The binder, a nanobody, covered a surface of its target, a PilT protein domain protein from Cytophagales, made up of the N-terminal segment, a piece of helix and the neighbouring loops. This patch mixed hydrophobic side chains with accessible backbone and an acidic residue. All structures and binding outcomes described here were computed, not measured.

Target sequence: MITVTKPALLCDTGLLSRVFLAKSPFLEAYQTAIEQFQETISTAVFIELQHWLLIQRGLAMPISRAEYDRHRKRLDNYIVLNSDGVSEQALGVARRWPDTGVGDAYTIGTALVFDVPVFTLNPKHFERVKGITLYRPDNYQELLQSTKRT

Starting binder sequence: EVQLVESGGGLVQPGGSLRLSCAASGFTFSSYSMSWVRQAPGKGLEWIGRISVVSFAYYNPSLKSLVTISRDNSKNTLYLQMNSLRAEDTATYYCAKNNYYGVYLYSIYGLDYWGQGTTVTVSS

Co-folded model of the target and the binder:
């Protein structure tokens, strides 16, 4: 059993993929969060990030093999939250709000089963669900604006 | 004031079953995850499991096959069902409320209010 000395925080794909990029404007807020919380991900986020890394290798200007290997090793060390009932909760979210993507629905379902807050850069799909708590750093609105194109 | 009162403890024979109850008051019971914890004589605290606000439970892996946690939000009551009891299950059993700030996975950290406990003795 892993000894846990920090409360858990569930991070989504949109946050973590942006944190992985060099000189990310999200890195400082992320580092502050993981000093206070034990970062965790859902199984959906694990799969999405694995797929995202493969895409980064296939771009016209791909990430280096060394960078890919570093991120791949990082992903292998995440605490992945999984339990019976996650898919049932995820399905309930998707039925109630059909505009919720499968990945978000699964991460919401995970947060509901484990009662853990979510760090996401797309709060609208999460905050409408009863029982969801969002982690909101002091500069959260600035971070949200950084994810948009004028 | 938060109050948690356990009941249902007592003497039970090896192989027997027992259901413990925890009556909660002084807070919105349905809004918090809850845990069961035990302490055998002369030993440290052992986290048994947690039940979420959506009534889904997860457990200490070493105890998973032996226990079932449930809740009835209409009665503000938490339950622990124990089966196939052995002498090493002799302990004081505590009901505990998770704090507002967060969930510490698989541990007693973050449990802010505790009941006084109910004693279970497994003996011939």
């Amino acid at each position: 059993m892993i000894t846990v000395t920090k409360p858990a925080l569930l991070c989504d794909t949109g946050l973590l993929s942006r944190v992985f990029l060099a000189k990310s404007p999200f890195l400082e807020a992320y580092q502050t969060a993981i000093e206070q919380f034990q970062e965790t991900i859902s199984t959906a986020v694990f799969i999405e990030l694995q797929h995202w890394l493969l895409i980064q290798r296939g771009l016209a200007m791909p990430i280096s093999r060394a960078e890919y290997d570093r991120h791949r090793k990082r992903l292998d060390n995440y605490i992945v939250l999984n339990s019976d009932g996650v898919s049932e909760q995820a399905l309930g979210v998707a039925r109630r709000w059909p505009d919720t993507g499968v990945g978000d629905a699964y991460t919401i379902g995970t947060a509901l089963v484990f009662d853990v807050p979510v760090f996401t850069l797309n709060p609208k799909h999460f905050e409408r669900v009863k029982g969801i708590t969002l982690y909101r750093p002091d500069n959260y609105q600035e971070l949200l604006q950084s994810t948009k194109r004028t | 004031e938060v109050q948690l009162v356990e009941s249902g403890g007592g003497l039970v024979q090896p192989g027997g079953s027992l259901r413990l109850s925890c009556a909660a008051s002084g807070f919105t019971f349905s809004s918090y995850s809850m845990s069961w914890v035990r302490q055998a004589p002369g030993k440290g605290l052992e986290w048994i499991g947690r039940i979420s606000v959506v009534s889904f439970a997860y457990y200490n892996p070493s105890l998973k096959s032996l226990v079932t946690i449930s809740r009835d939000n209409s009665k503000n009551t938490l339950y622990l069902q124990m089966n196939s009891l052995r002498a090493e299950d002799t302990a004081t059993y505590y009901c505990a409320k998770n704090n507002y700030y967060g969930v510490y996975l698989y541990s007693i950290y973050g449990l802010d209010y505790w009941g006084q406990g109910t004693t279970v003795t497994v003996s011939s």

Residues are numbered sequentially along each chain, not by an antibody scheme. In the starting model, the binder's second complementarity-determining loop (CDR2) lay against target Gly85 and Leu112 through Asp115. CDR3 covered target Met1, Thr5 through Ala8, Leu81 and Asp115, and the framework also touched target Met1. Each variant carried one substitution in the current lead, the best design up to that point, which at first was the starting binder.

## Variant 1: p.Tyr104Asn

Introducing p.Tyr104Asn into CDR3 sharply decreased the binder's predicted affinity. The tyrosine had rested against target Thr5, Lys6 and Pro7, whereas the variant could not be placed reliably on the target. An aromatic ring offers a broad face to proline and to the aliphatic part of lysine, which a short amide probably could not replace.

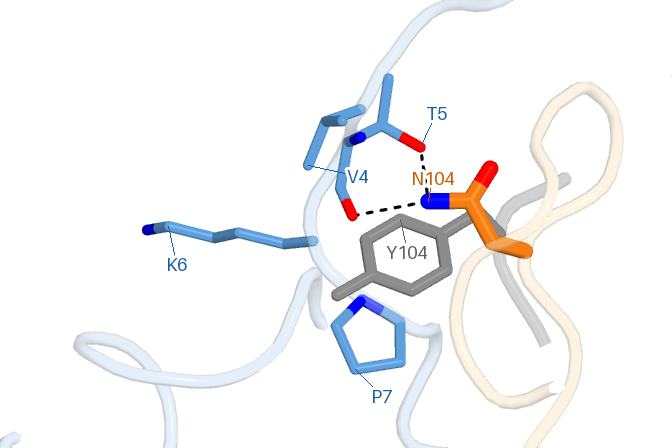
Close-up of p.Tyr104Asn, with the old side chain in gray, the new one in orange and target Val4, Thr5, Lys6 and Pro7 in blue. These views use one predicted model apiece and draw its polar contacts as dashes; the text goes by what most predictions agree on, which may be fewer bonds.

## Variant 2: p.Val103Leu

The CDR3 substitution p.Val103Leu is worth a look, because it severely impaired modelled binding. Binder Val103 had made a backbone-to-backbone hydrogen bond with target Ala8 and touched target Asp115. With leucine, no dependable complex emerged. Valine is compact and favors an extended backbone, so the longer leucine may have crowded the site or disturbed that pairing.

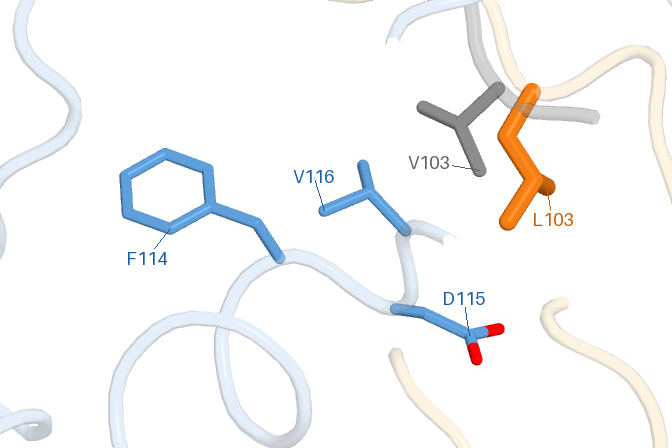
The p.Val103Leu substitution beside target Phe114, Asp115 and Val116.

## Variant 3: p.Ser33Arg

The predicted outcome of p.Ser33Arg, in CDR1, was a much less stable complex. The serine had only grazed target Asp115, and the variant had no trustworthy binding orientation. Arginine can pair with aspartate, but it needs room to do so, and this position may have offered too little.

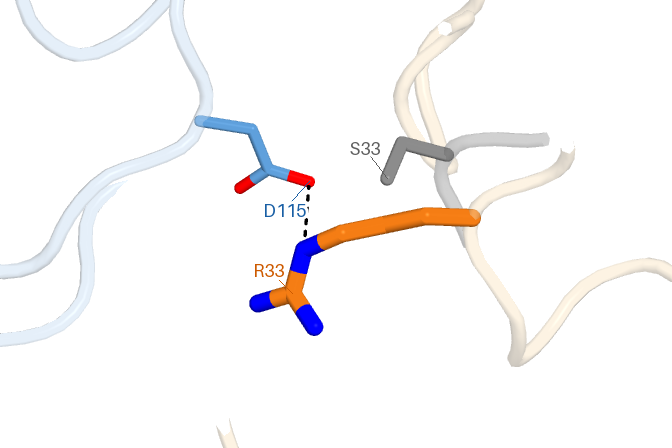
The p.Ser33Arg substitution beside target Asp115.

## Variant 4: p.Leu105Arg

The p.Leu105Arg variant's computed affinity sank far below that of the current lead. In CDR3, the leucine had nestled against target Ala8 and Leu81; with arginine, the binder's placement became uncertain. A likely reason was the cost of drawing a charged group out of water onto a hydrophobic patch.

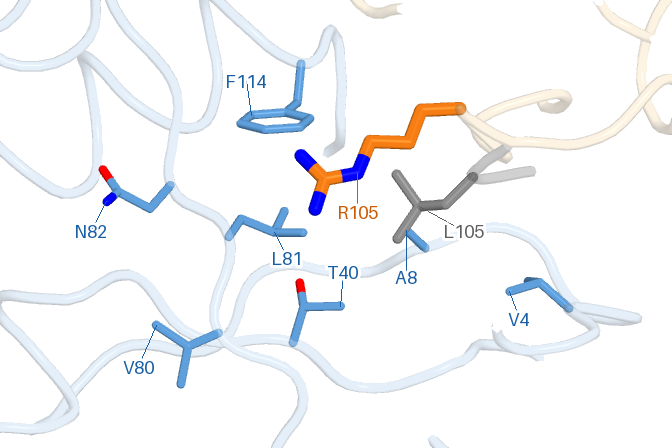
The p.Leu105Arg variant laid onto the earlier design's pose, with target residues including Val4, Ala8, Leu81 and Phe114.

## Variant 5: p.Tyr104Val

Introducing p.Tyr104Val greatly decreased the expected affinity. No credible arrangement replaced the one in which the tyrosine lay along target Thr5, Lys6 and Pro7. Since both valine and asparagine fared badly, hydrophobic character alone seemed insufficient here, and the ring's size and flatness probably mattered.

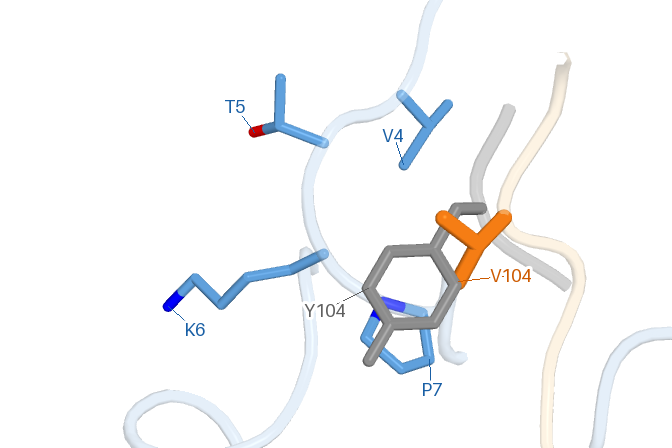
The p.Tyr104Val substitution with target Val4 through Pro7.

## Variant 6: p.Tyr58Lys

The CDR2 substitution p.Tyr58Lys deserves attention, because it badly impaired predicted binding. The tyrosine had leaned on target Phe114, and the lysine variant gave no convincing complex. Two aromatic rings can share a good deal of nonpolar surface, which a flexible, charged chain was unlikely to match.

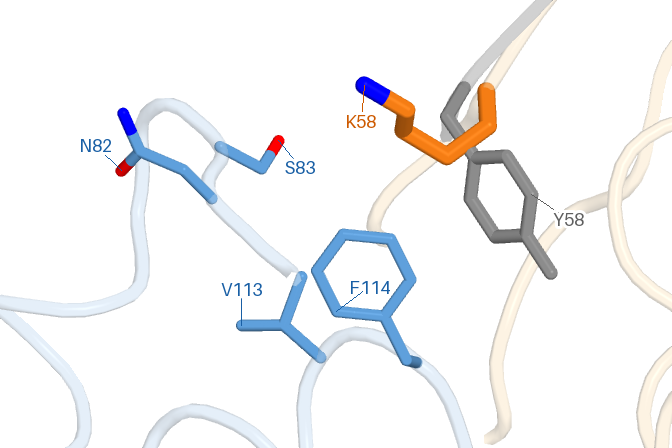
The p.Tyr58Lys substitution near target Asn82, Ser83, Val113 and Phe114.

## Variant 7: p.Tyr104Lys

The modelled outcome of p.Tyr104Lys was a strongly destabilized complex. Where tyrosine had covered target Thr5, Lys6 and Pro7, lysine left the binding geometry unresolved. Lysine has more reach than asparagine or valine, so length alone did not appear to be the missing property. All three replacements lacked the ring.

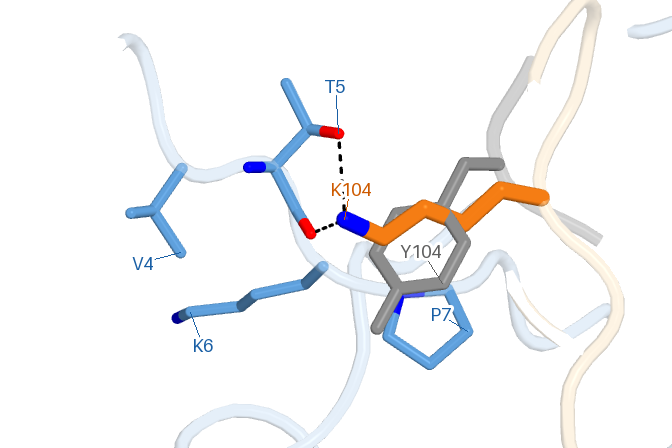
The p.Tyr104Lys substitution alongside target Val4 through Pro7.

## Variant 8: p.Phe56Tyr

The p.Phe56Tyr variant's predicted affinity stayed about level with that of the current lead. The CDR2 ring kept its contacts with target Gly85 and Val113, and as tyrosine it also touched target Gln89 and hydrogen-bonded to target Glu88. Elsewhere, binder Tyr109 reached target Val4.

Extra contacts need not raise the predicted affinity: the new hydrogen bond may merely have replaced bonds to water. The substitution was not kept, and the starting binder remained the current lead.

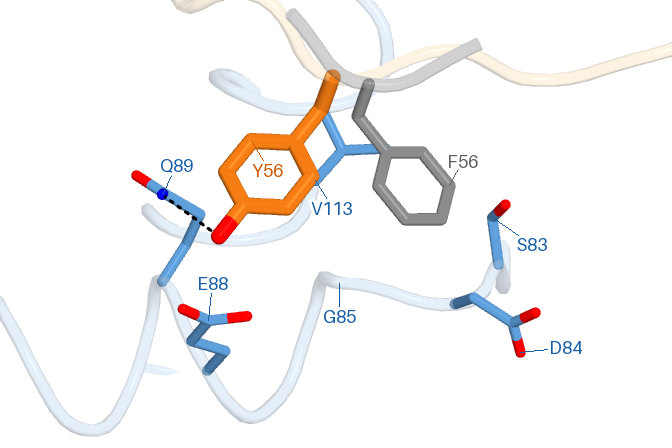
The p.Phe56Tyr substitution with target residues including Gly85, Glu88, Gln89 and Val113.

## Variant 9: p.Gly102Arg

Introducing p.Gly102Arg into CDR3 increased the predicted affinity. Glycine had scarcely reached target Pro7, whereas arginine packed against it. Next door, binder Tyr101 gained contacts with target Phe37, Pro117 and Thr133, although binder Val103 lost its packing with target Asp115, and binder Tyr109 left target Thr5.

The arginine formed no salt bridge in the model. The benefit may have come from its packing and from replacing a flexible glycine, which could have steadied the loop with Tyr101 against the target. This variant became the current lead.

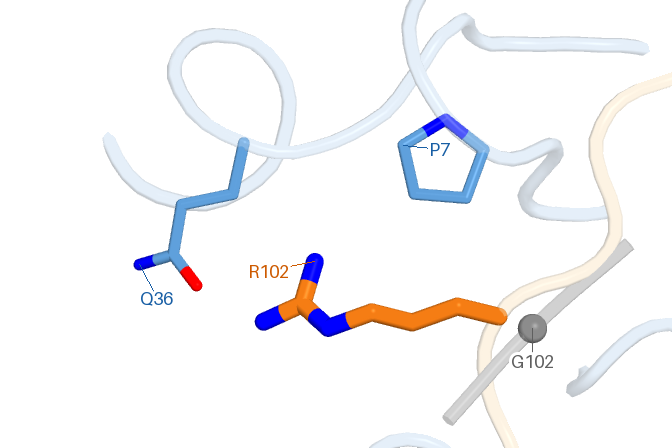
The p.Gly102Arg substitution near target Pro7 and Gln36.

## Variant 10: p.Ser52Asn

The CDR2 substitution p.Ser52Asn is instructive, because it greatly weakened computed binding. The serine had sat against target Val113, and with asparagine the binder found no well-defined position. Both residues are polar and uncharged, so the amide's extra bulk, or its need for more hydrogen-bond partners, was a plausible cause.

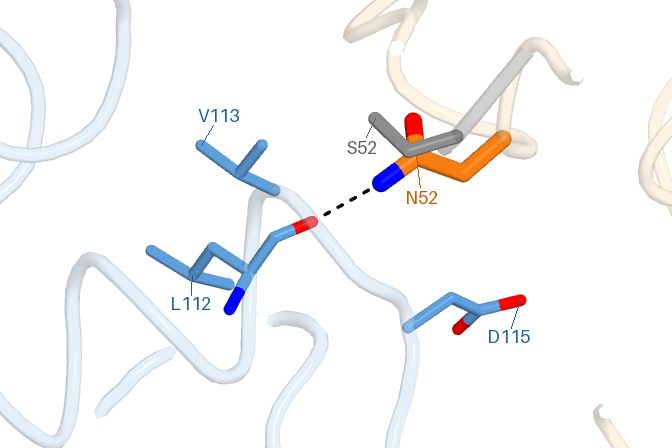
The p.Ser52Asn substitution beside target Leu112, Val113 and Asp115.

## Variant 11: p.Tyr104Asn

The predicted outcome of p.Tyr104Asn, now in a binder carrying Arg102, was again a far less stable complex. Tyrosine still lay along target Thr5, Lys6 and Pro7 in the current lead, and asparagine again left no reliable model. The contacts gained nearby in CDR3 apparently could not make up for the ring.

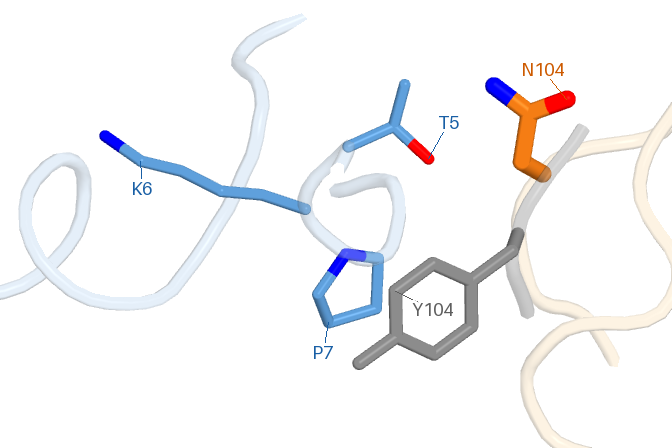
The p.Tyr104Asn variant laid onto the earlier design's pose, with target Thr5, Lys6 and Pro7.

## Variant 12: p.Arg50Tyr

The p.Arg50Tyr variant's expected affinity fell far below that of the current lead. This CDR2 arginine had made no consistent contact with the target, yet the variant could not be positioned with confidence. The contacts did not explain the result, though the arginine may have supported the shape of the binder's own loops.

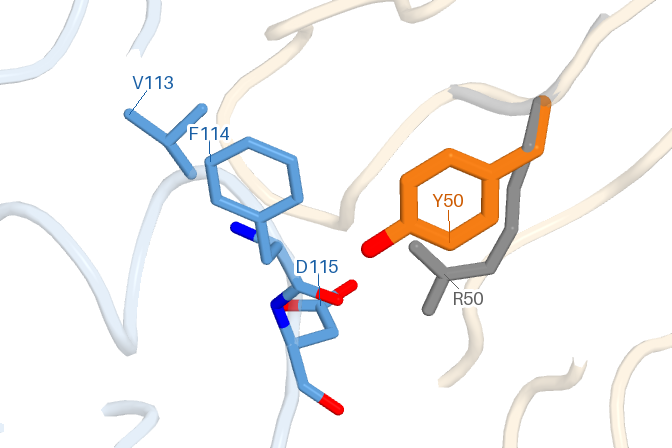
The p.Arg50Tyr variant laid onto the earlier design's pose, with target Val113, Phe114 and Asp115.

## Variant 13: p.Tyr101Thr

Introducing p.Tyr101Thr into CDR3 decreased the modelled affinity. The tyrosine had spanned target Phe37, Pro117, Thr133 and Tyr135, while threonine only brushed Pro117 and Thr133. Binder Val103 regained its contact with target Asp115, but this was not enough. Threonine was probably too short to cover that largely nonpolar patch.

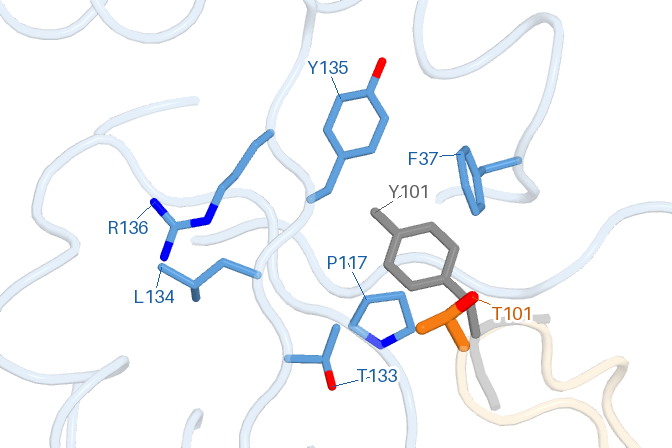
The p.Tyr101Thr substitution with target residues including Phe37, Pro117, Thr133 and Tyr135.

## Variant 14: p.Val54Asn

The CDR2 substitution p.Val54Asn merits a look, because it impaired predicted binding. Valine had packed against target Gln89 and Leu112, whereas asparagine kept only a faint contact with Leu112. Binder Ser33 also lost contact with target Asp115, and binder Tyr101 with target Phe37 and Pro117. A polar amide suits a leucine neighbour poorly, and the mismatch seemed to loosen other parts of the interface.

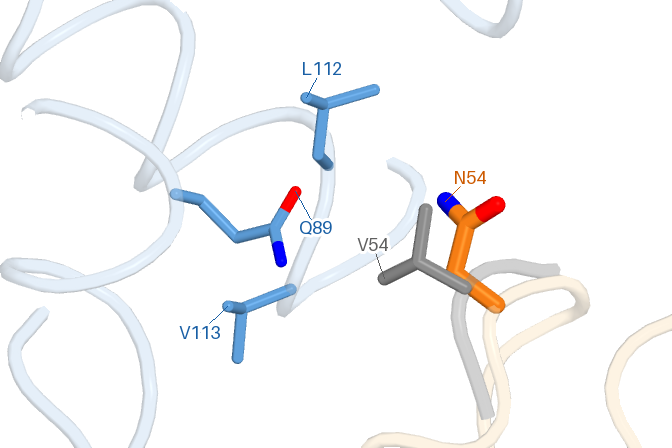
The p.Val54Asn substitution near target Gln89, Leu112 and Val113.

## Variant 15: p.Ser52Asp

The computed outcome of p.Ser52Asp was a severely destabilized complex. Serine had touched target Val113, but aspartate, like asparagine before it, gave no dependable placement. Both put a larger polar group beside a hydrophobic residue, a probable shared cause, and aspartate may also have been repelled by target Asp115.

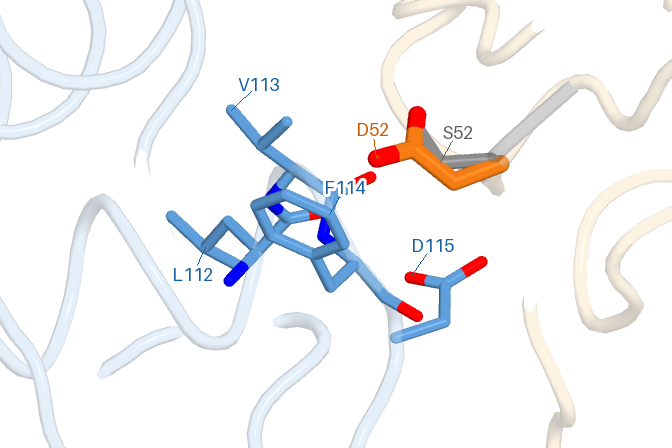
The p.Ser52Asp variant laid onto the earlier design's pose, with target Leu112 through Asp115.

## Variant 16: p.Val53Arg

The p.Val53Arg variant's predicted affinity rose above that of the current lead. This CDR2 valine had touched target Asp115 and hydrogen-bonded to it through the binder's backbone. Arginine kept both interactions, added a salt bridge to Asp115 and reached target Gly131, while binder Val54 lost contact with target Gln89.

Unlike binder position 33, this site apparently gave arginine the room and direction to meet the negative charge. The variant, carrying Arg53 and Arg102, became the current lead.

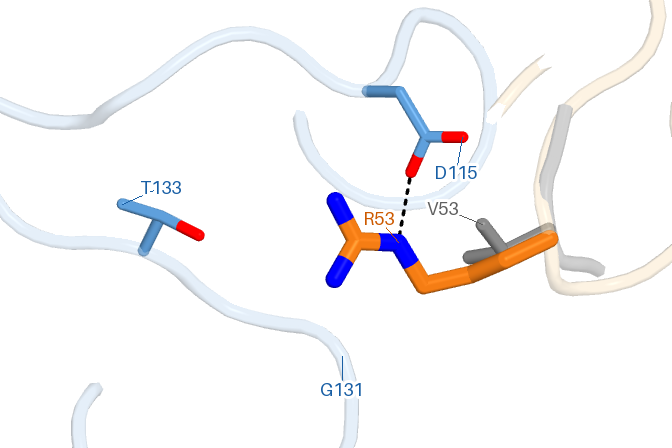
The p.Val53Arg substitution with target Asp115, Gly131 and Thr133.

## Variant 17: p.Ser52Val

Introducing p.Ser52Val increased the binder's computed affinity. In the current lead, serine had touched target Val113 and hydrogen-bonded to the backbone of target Leu112. Valine gave up that bond and packed against target Val113 and Asp115. Binder Arg53 lost its backbone hydrogen bond to target Asp115 but gained hydrogen bonds to target Thr133 and the backbone of target Gly131. Binder Tyr58 added one to the backbone of target Phe114.

A compact nonpolar side chain seemed to fit where asparagine and aspartate had not, perhaps reseating CDR2, although those two were tried before Arg53 was present. This variant became the current lead.

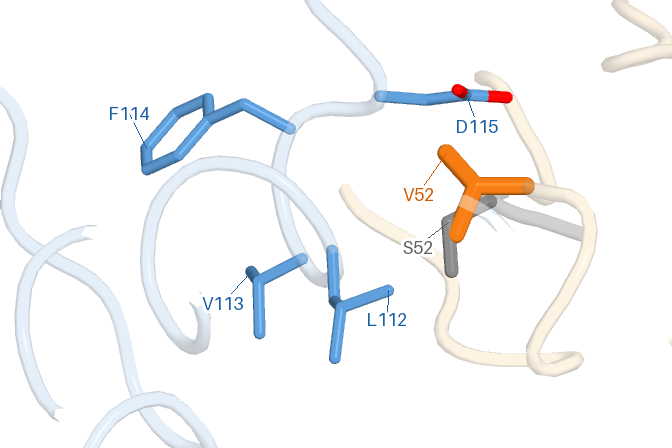
The p.Ser52Val substitution beside target Leu112 through Asp115.

## Variant 18: p.Arg53Val

The reversion p.Arg53Val is worth examining, because it greatly impaired predicted binding. Arginine had formed a salt bridge with target Asp115 and hydrogen bonds with target Gly131 and Thr133; valine hardly reached Asp115. The binder shifted, its Tyr58 losing the hydrogen bond to target Phe114 and its Tyr101 leaving target Tyr135.

This loss was larger than the earlier gain from arginine, which suggested that binder Val52 was useful only with Arg53 beside it. The reversion was not kept.

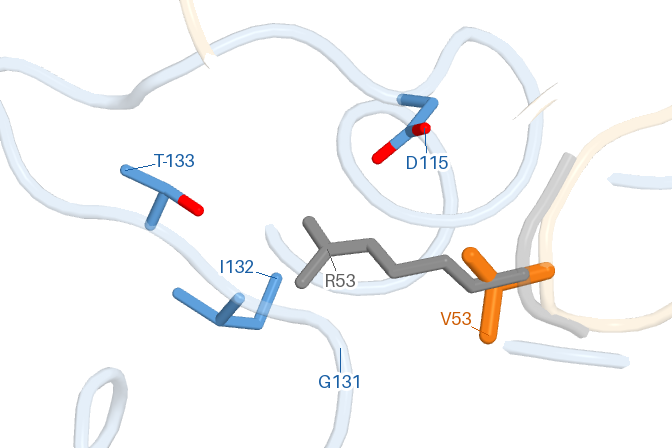
The p.Arg53Val substitution with target Asp115, Gly131, Ile132 and Thr133.

## The best design and what the target favored

The best design combined p.Ser52Val, p.Val53Arg and p.Gly102Arg. It was predicted to bind far better than the starting binder, and its interface was modelled with confidence.

Final binder sequence: EVQLVESGGGLVQPGGSLRLSCAASGFTFSSYSMSWVRQAPGKGLEWIGRIVRVSFAYYNPSLKSLVTISRDNSKNTLYLQMNSLRAEDTATYYCAKNNYYRVYLYSIYGLDYWGQGTTVTVSS

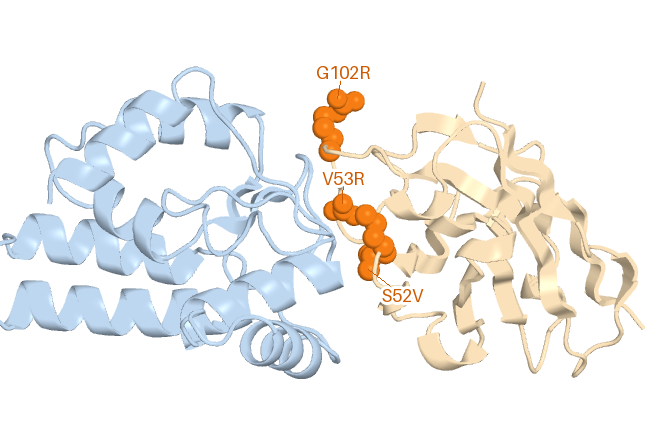
The whole final complex, with the target in pale blue, the binder in pale orange and the side chains that differ from the start as orange spheres.

In the binder's CDR3, the predictions favored broad aromatic side chains at two positions: Tyr104 over target Thr5 through Pro7, and Tyr101 across target Phe37, Pro117, Thr133 and Tyr135. Between them, they preferred arginine to glycine at 102 and a compact valine at 103, whose backbone paired with target Ala8. Binder position 105 did better with hydrophobic leucine facing target Ala8 and Leu81.

In CDR2, they favored small nonpolar valines at 52 and 54, against target Val113 and Leu112 respectively, flanking an arginine at 53 that engaged target Asp115, Gly131 and Thr133. Binder Tyr58 suited target Phe114, while position 56 accepted either phenylalanine or tyrosine. In CDR1, the small Ser33 hydrogen-bonded to target Asp115 in the final model.

The predictions argued against removing the binder's rings at 58, 101 or 104, and against larger polar or charged side chains at 33, 52, 54 or 105. They also disfavored leucine at 103, tyrosine in place of Arg50, and keeping Val52 without Arg53.